A tryptophan, set in a loop close to a tyrosine, was the most distinctive residue of the site studied on the heavy metal-binding domain-containing protein of Bodo saltans. Beside that loop lay a face of β-strands bordered by a helix. All structures and effects described here were computed by comparing predicted interfaces, and none was measured.

The target sequence was: MGNVPPSGFTLPTQVGRVTVSTRSEPIGAFAVQREVGLVFGSSRAYNSQERGTGPQVHINEALQMMVAEAEKLGANAILSVHVEFKDYGQQWAICQVYGTATLVGPR

The starting design, a 67-residue minibinder, was: MSRAELEREAVRLEREMARLKRKYGLKLDKPEEPANTDDLPDDAAEAHINQHRDAEVEYLRVQARLA

In silico complex, binder last:
């Protein structure tokens, strides 16, 4: 499985108090009030040859770490989120995520 | 930019790097990639990769704060 997001999964739009989006700008009547900076998350290593656990579990684990960092920095949103998978040898992988932590609010 | 201005900027950057090194410790160095994970028992491979993952995330966080 290359760097393509898994089919049948959409990135959640809210994790805890933090809005998560692949877009570089908030939608609707909201605007970026302040950029906080890049934030990162990663799943634990998993066996990519095993069946029974879909990629959603690993994406969610990575998102939780990234969101925790964003909250610690005072952000309420993460924009331009990317999901990537990194292989280690033939049977191990990690899901990595990153994005721009921001403070968004009404225009 | 004049040579004098470049020299002042270099001193300021050196001081900031020293401050950040004290704050973040040795996490300024890029961690080595795991090697030979296919040759290890599953538990050892998983542990080795997770150790690298922890170090890499912290390295990336430090780099992001320095930017």
């Amino acid at each position: 499985m290359g760097n393509v997001p898994p089919s049948g999964f959409t990135l959640p739009t809210q994790v805890g108090r933090v809005t998560v989006s692949t877009r570089s700008e908030p939608i609707g009547a909201f605007a970026v009030q302040r950029e906080v900076g890049l934030v990162f998350g990663s799943s634990r290593a998993y066996n990519s040859q095993e069946r029974g656990t879909g990629p959603q579990v690993h994406i969610n684990e990575a998102l939780q770490m990234m969101v925790a960092e964003a909250e610690k920095l005072g952000a309420n949103a993460i924009l331009s989120v990317h999901v990537e998978f990194k292989d280690y040898g033939q049977q191990w992988a990690i899901c990595q995520v990153y994005g721009t932590a921001t403070l968004v609010g009404p225009r | 930019m004049s040579r004098a201005e470049l020299e002042r900027e270099a001193v300021r950057l050196e001081r900031e790097m020293a401050r950040l090194k004290r704050k973040y410790g040795l996490k300024l160095d890029k961690p080595e990639e795991p090697a030979n994970t296919d040759d290890l028992p599953d538990d050892a491979a998983e542990a080795h990769i997770n150790q690298h993952r922890d170090a890499e995330v912290e390295y990336l966080r430090v780099q992001a704060r320095l930017a």

The binder's second helix ran from the target's Trp92 and Tyr88 across the strands to Phe40 and Glu69, while the preceding binder loop met the target's Lys86, Tyr88, Gly89 and Gln90. Each mutant was made from, and compared with, the best design so far, called the template.

Predicted binding after R61K+A64L was worse than that of the template. The binder's Arg61 had formed a salt bridge with the target's Glu69, and its Ala64 had rested on the target's Phe40. Lysine keeps the charge with less hydrogen-bonding capacity, and leucine needs more room, but the mutant could not be placed reliably and neither mutation could be singled out.

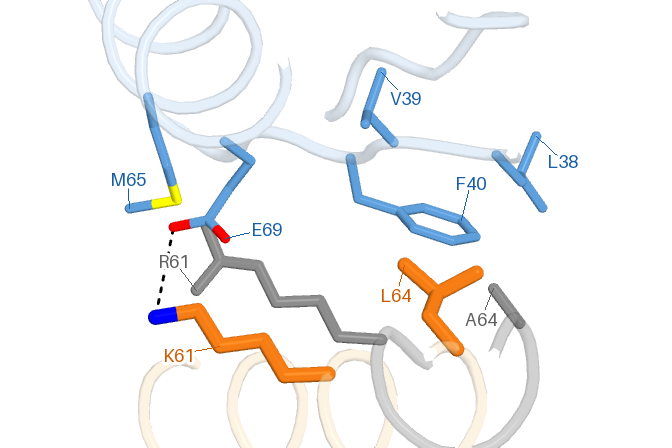
R61K+A64L, with old side chains in gray, new ones in orange, and target residues, including Phe40 and Glu69, in blue. Only one of the repeated predictions is pictured each time, with dashes for its possible hydrogen bonds; some don't hold up in repeat predictions, and the text doesn't count them.

The R53P+R65W change greatly decreased predicted affinity. The binder's Arg53 had hydrogen-bonded to the target backbone at Ser42 and Ser43, and its Arg65 had bound the target's Leu38 backbone and Glu69. No dependable pose emerged. Proline may have disrupted the helix, and tryptophan cannot form a salt bridge.

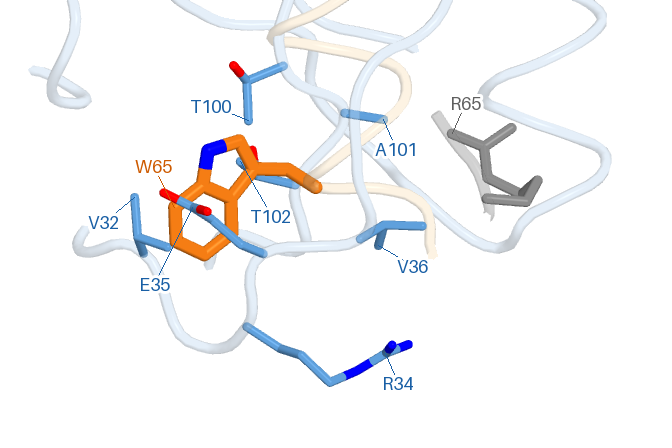
R65W laid onto the earlier design's pose, with target residues including Arg34, Glu35 and Val36.

The V57L+Q63K mutant was predicted to bind more strongly, and it became the template. The binder's Val57 had touched only the target's Met65, whereas the longer leucine also reached Phe40, Gly41 and Ser42. The binder's Arg61 gained a hydrogen bond to the target's Phe40 backbone. Position 63 made no lasting contact before or after, so fuller packing was the likelier, though unisolated, cause.

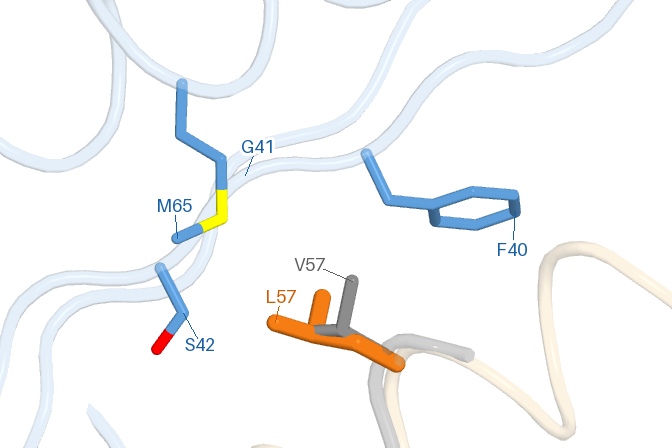
V57L with the target's Phe40, Gly41, Ser42 and Met65.

Carrying N36D+R53N, the binder was expected to be far stronger than the template, and both mutations were kept. Asn53 retained arginine's packing on the target's Ile94 and hydrogen-bonded to Ser42 instead of the Ser43 backbone, suggesting that a compact polar residue suited this spot. Position 36 had no steady contact in either form, but the binder loop shifted. Its Glu33 and Pro34 released the target's Lys86 and Tyr88, while its residues 27 to 29 engaged the target's Asp87 to Gly89. Either mutation could have supplied the gain.

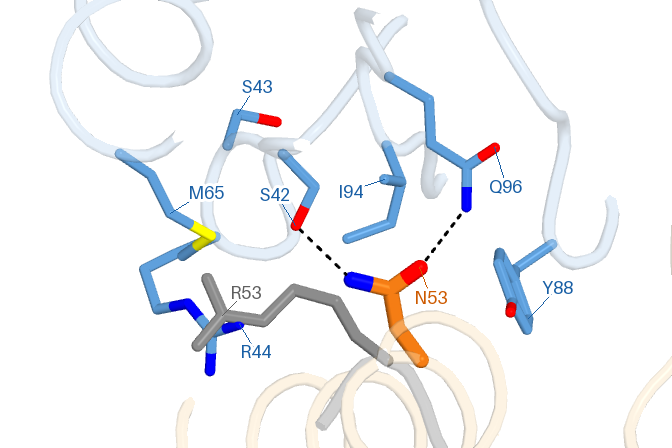
R53N with target residues including Ser42, Ser43 and Ile94.

With D54E in place, the target was predicted to be engaged about as well as by the template, which was retained. The binder's Asp54 had formed a salt bridge with the target's Arg44, and the longer glutamate found no stable partner. That bridge apparently contributed little.

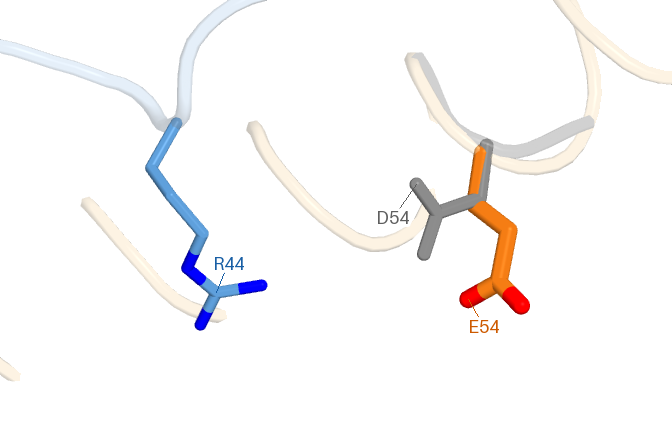
D54E with the target's Arg44.

The E56Q mutant gained predicted affinity and became the template. The binder's Glu56 had formed a salt bridge with the target's Lys86; glutamine hydrogen-bonded to both Lys86 and Gln96. An amide, able to donate as well as accept hydrogen bonds, may have matched this pair better. The binder loop also moved again, exchanging the contacts of residues 27 to 29 for those of Pro34, Asp36 and Thr37 with the target's Tyr88 and Gly89.

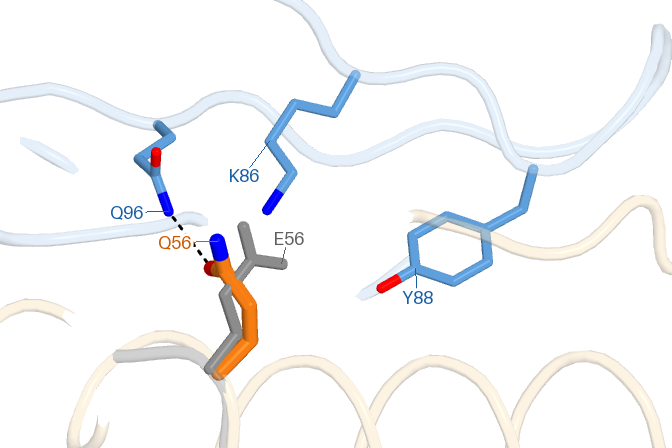
E56Q with the target's Lys86, Tyr88 and Gln96.

Modelled binding after P34V was worse than that of the template. Valine lay against the target's Lys86 and Tyr88 just as proline had, although the binder's Ile49 lost touch with the target's Ile94. The contacts offered little explanation; proline's rigidity may have steadied the loop.

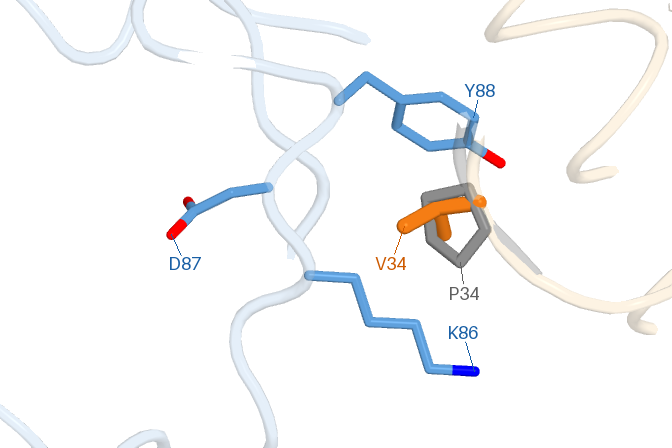
P34V with the target's Lys86, Asp87 and Tyr88.

The E46I+L60Q change sharply decreased predicted affinity and left no credible pose. The binder's Glu46 had lain against the target's Trp92, and its Leu60 against the target's Phe40. Glutamine placed a polar group where leucine had covered an aromatic ring, a plausible cost, although this mutant alone could not separate the mutations.

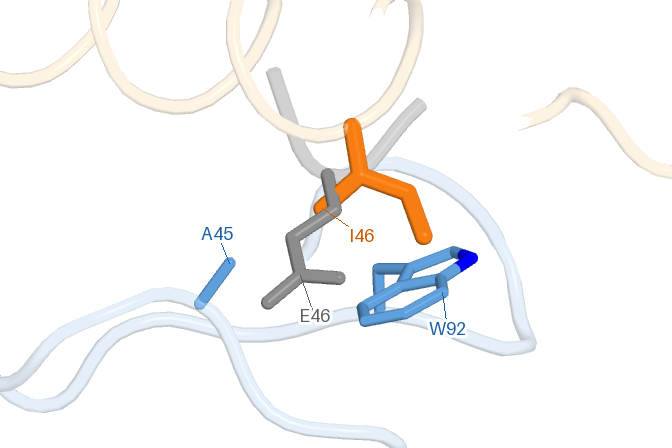
E46I laid onto the earlier design's pose, with the target's Ala45 and Trp92.

The A45Y+N53F mutant was predicted to bind far less strongly. The binder's Tyr45 met the target's Trp92, as alanine had. Phe53 gave up the hydrogen bond to the target's Ser42 and spread over Lys86, Tyr88, Ile94 and Gln96. The pose shifted, and the binder loop lost contacts with the target's Tyr88 and Gly89, suggesting that one or both rings were too bulky.

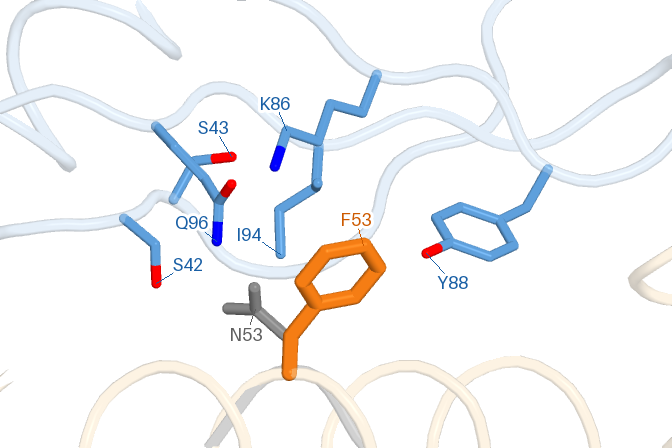
N53F with target residues including Ser42, Tyr88, Ile94 and Gln96.

Carrying D36L, the binder was expected to be weaker than the template. Aspartate had rested on the target's Gly89, but leucine made no persistent contact. The binder's Pro34 and Thr37 left the target's Tyr88, and binder residues 26 to 28 moved in. A small polar residue may have favored the template's loop conformation.

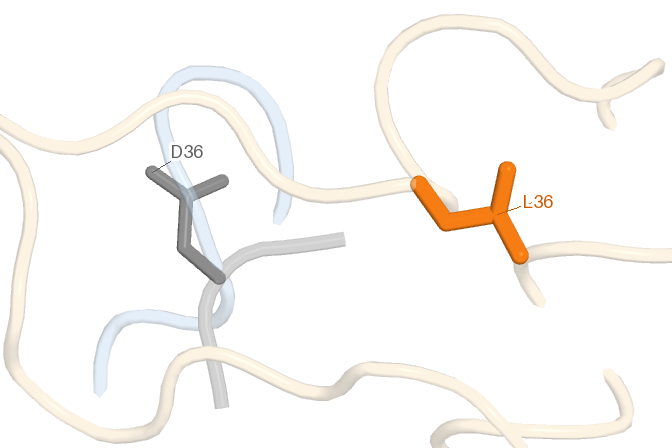
D36L with the old binder laid onto the new pose and no target residue near enough to draw.

With N53A in place, predicted engagement of the target was far worse than with the template. Alanine could not hydrogen-bond to the target's Ser42 and only grazed Tyr88 and Ile94. The binder's Asp36, Thr37 and Ile49 also lost contacts, and those gained by its Arg65 did not compensate. This single mutation suggested that Asn53 anchored the middle of the interface.

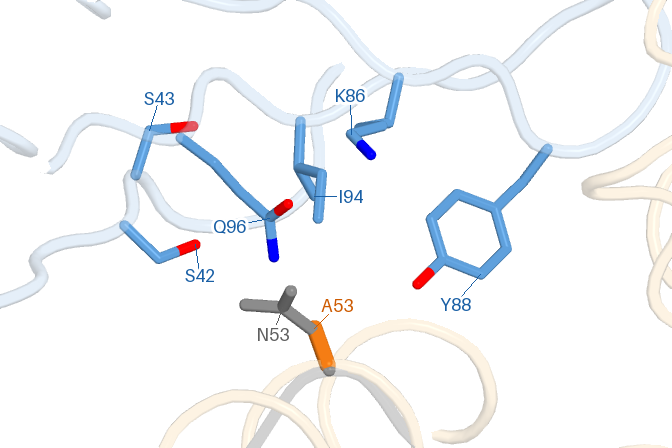
N53A with target residues including Ser42, Tyr88 and Ile94.

The D38T+R61M mutant lost much of its predicted affinity. The binder's Asp38 had hydrogen-bonded to the target backbone at Gln90 and Gln91, whereas threonine merely brushed Gly89, and neighboring loop contacts lapsed. Met61 still lay against the target's Phe40 and Glu69, but without arginine's backbone hydrogen bond or salt bridge. Either polar loss could have been responsible.

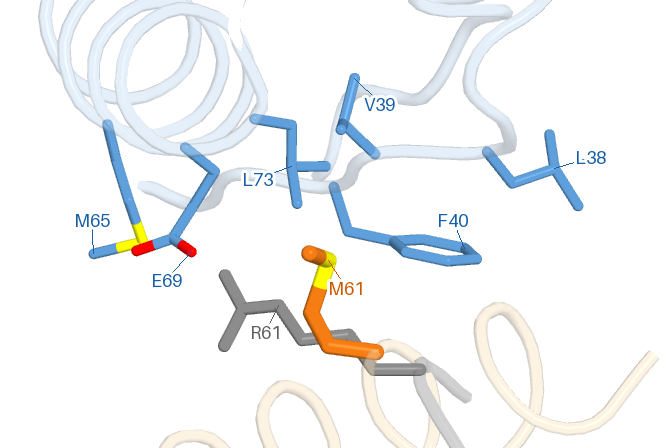
R61M with target residues including Val39, Phe40 and Glu69.

Computed binding after A35L+D54E was far worse than that of the template. Leucine pressed on the target's Tyr88, which alanine had scarcely reached, while the binder's Asp36 and Thr37 lost contacts with the target loop. Glu54 again lacked the bridge to the target's Arg44. Because D54E had been tolerated in an earlier template, crowding by Leu35 was the likelier cause.

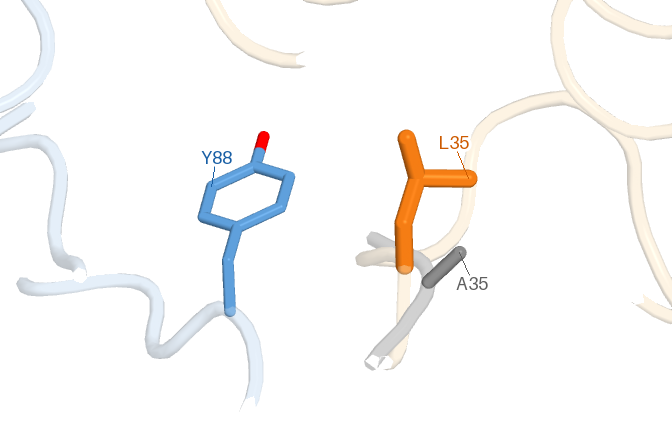
A35L with the target's Tyr88.

The E46I+D54M change left predicted affinity about the same, and it was not adopted. Isoleucine took over glutamate's packing on the target's Trp92, while methionine traded the bridge with the target's Arg44 for contact with Met65. Neither binder position seemed to require its charge.

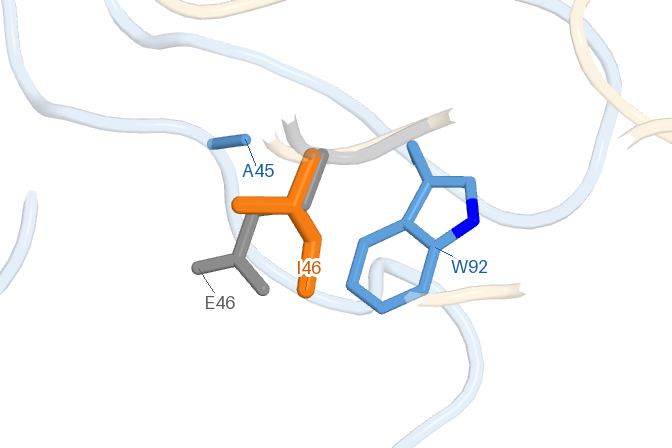
E46I with the target's Ala45 and Trp92.

The N50D+L57I mutant was predicted to bind far less strongly. The binder's Asp50 kept asparagine's hydrogen bond to the target's Ala45 backbone and added a salt bridge with Arg44. Ile57 retained leucine's contacts with the target's Phe40, Ser42 and Gln96 but lost Gly41. These modest differences did not explain so large a fall, though a partly buried charge or a poorly fitting β-branched side chain might have contributed.

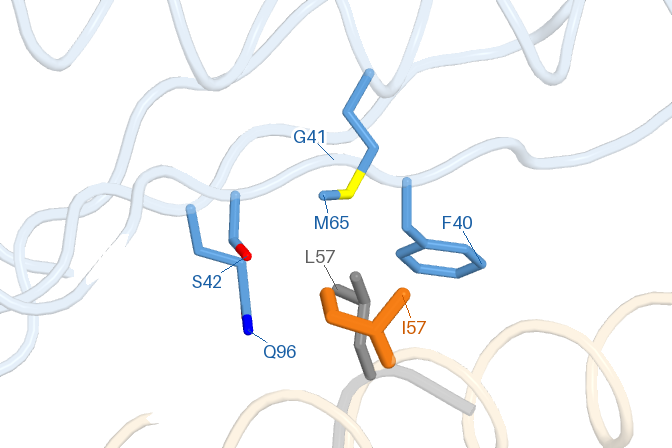
L57I with target residues including Phe40, Gly41 and Ser42.

Carrying E46I alone, the binder was expected to be about as strong as the template, which stayed in place. Both side chains lay against the target's Trp92, so hydrocarbon contact apparently sufficed. This result pointed to L60Q as the source of the loss in E46I+L60Q.

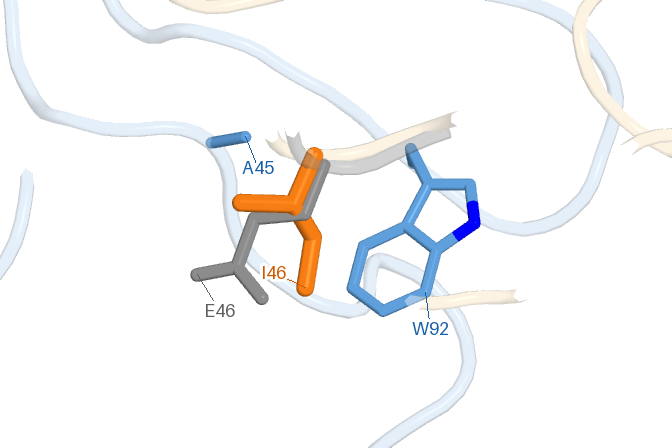
E46I beside the target's Ala45 and Trp92.

With N53L+R61Y in place, the target was predicted to be engaged far worse than by the template. Leu53 touched the target's Ser42 and Ile94 but lacked asparagine's hydrogen bond. Tyr61 preserved the bond to the target's Phe40 backbone but not the salt bridge with Glu69. Packing seemed a poor substitute for polar contacts at one or both positions.

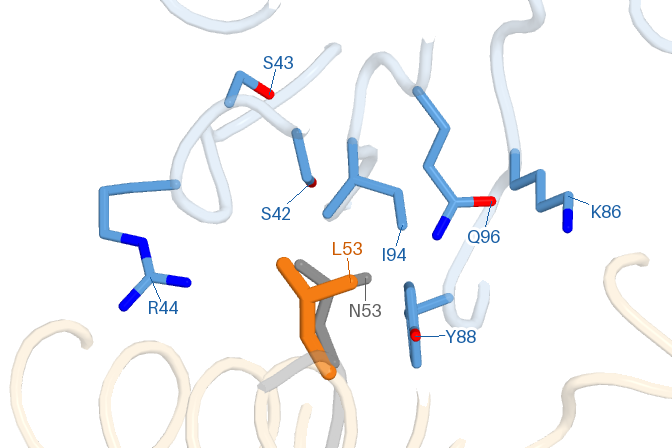
N53L with target residues including Ser42, Ile94 and Gln96.

The L57Q mutant roughly kept its predicted affinity and was not carried forward. Leucine had packed against the target's Phe40, Gly41, Ser42 and Gln96; glutamine instead hydrogen-bonded to the Gly41 backbone and to Ser42. The new bonds presumably offset the lost packing on this partly polar surface.

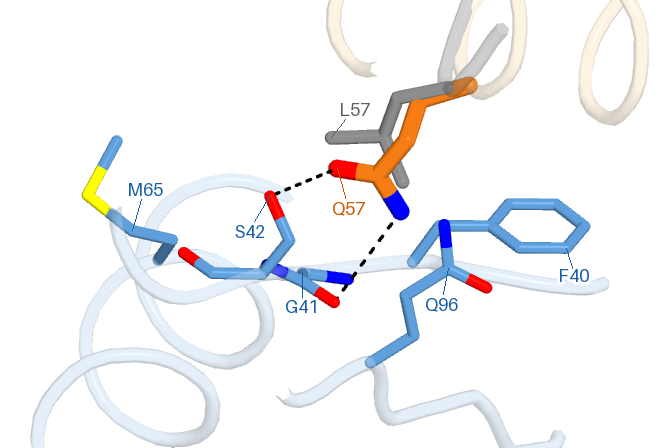
L57Q with target residues including Phe40, Gly41 and Ser42.

The best design overall combined N36D+R53N+E56Q+V57L+Q63K. It had a confidently modelled interface and was predicted to bind far better than the starting design.

Its sequence was: MSRAELEREAVRLEREMARLKRKYGLKLDKPEEPADTDDLPDDAAEAHINQHNDAQLEYLRVKARLA

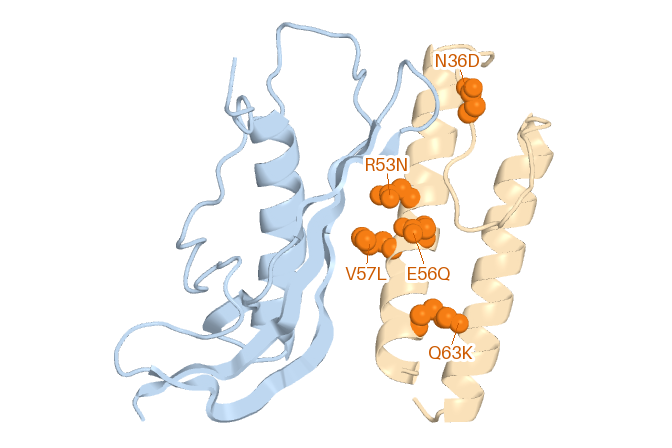
The final complex, with the target in pale blue, the binder in pale orange, and side chains differing from the start as orange spheres.

The predictions favored a binder helix with compact amides at its center: Asn53 against the target's Ser42 and Ile94, and Gln56 between the target's Lys86 and Gln96. Binder position 57 accepted leucine or glutamine, both longer than valine and unbranched at the β-carbon. The target's Phe40 appeared to need nonpolar cover from the binder's Leu60, with Ala64 alongside and Arg61 bonding to the target's backbone and Glu69. At the other end, the binder's Ala45 and Ile49 lay on the target's Trp92, and its Asn50 bound the target's Ala45 backbone, while charge at binder positions 46 and 54 seemed dispensable.

In the binder loop, the predictions favored Pro34, a small residue at 35, and aspartates at 36 and 38, with Thr37 pairing with the target's Tyr88 backbone. They disfavored nonpolar residues at binder position 53, a polar one at 60, and added bulk in the loop. Replacing the binder's Arg61, or combining Asp50 with Ile57, also fared poorly, although those mutations were never examined singly.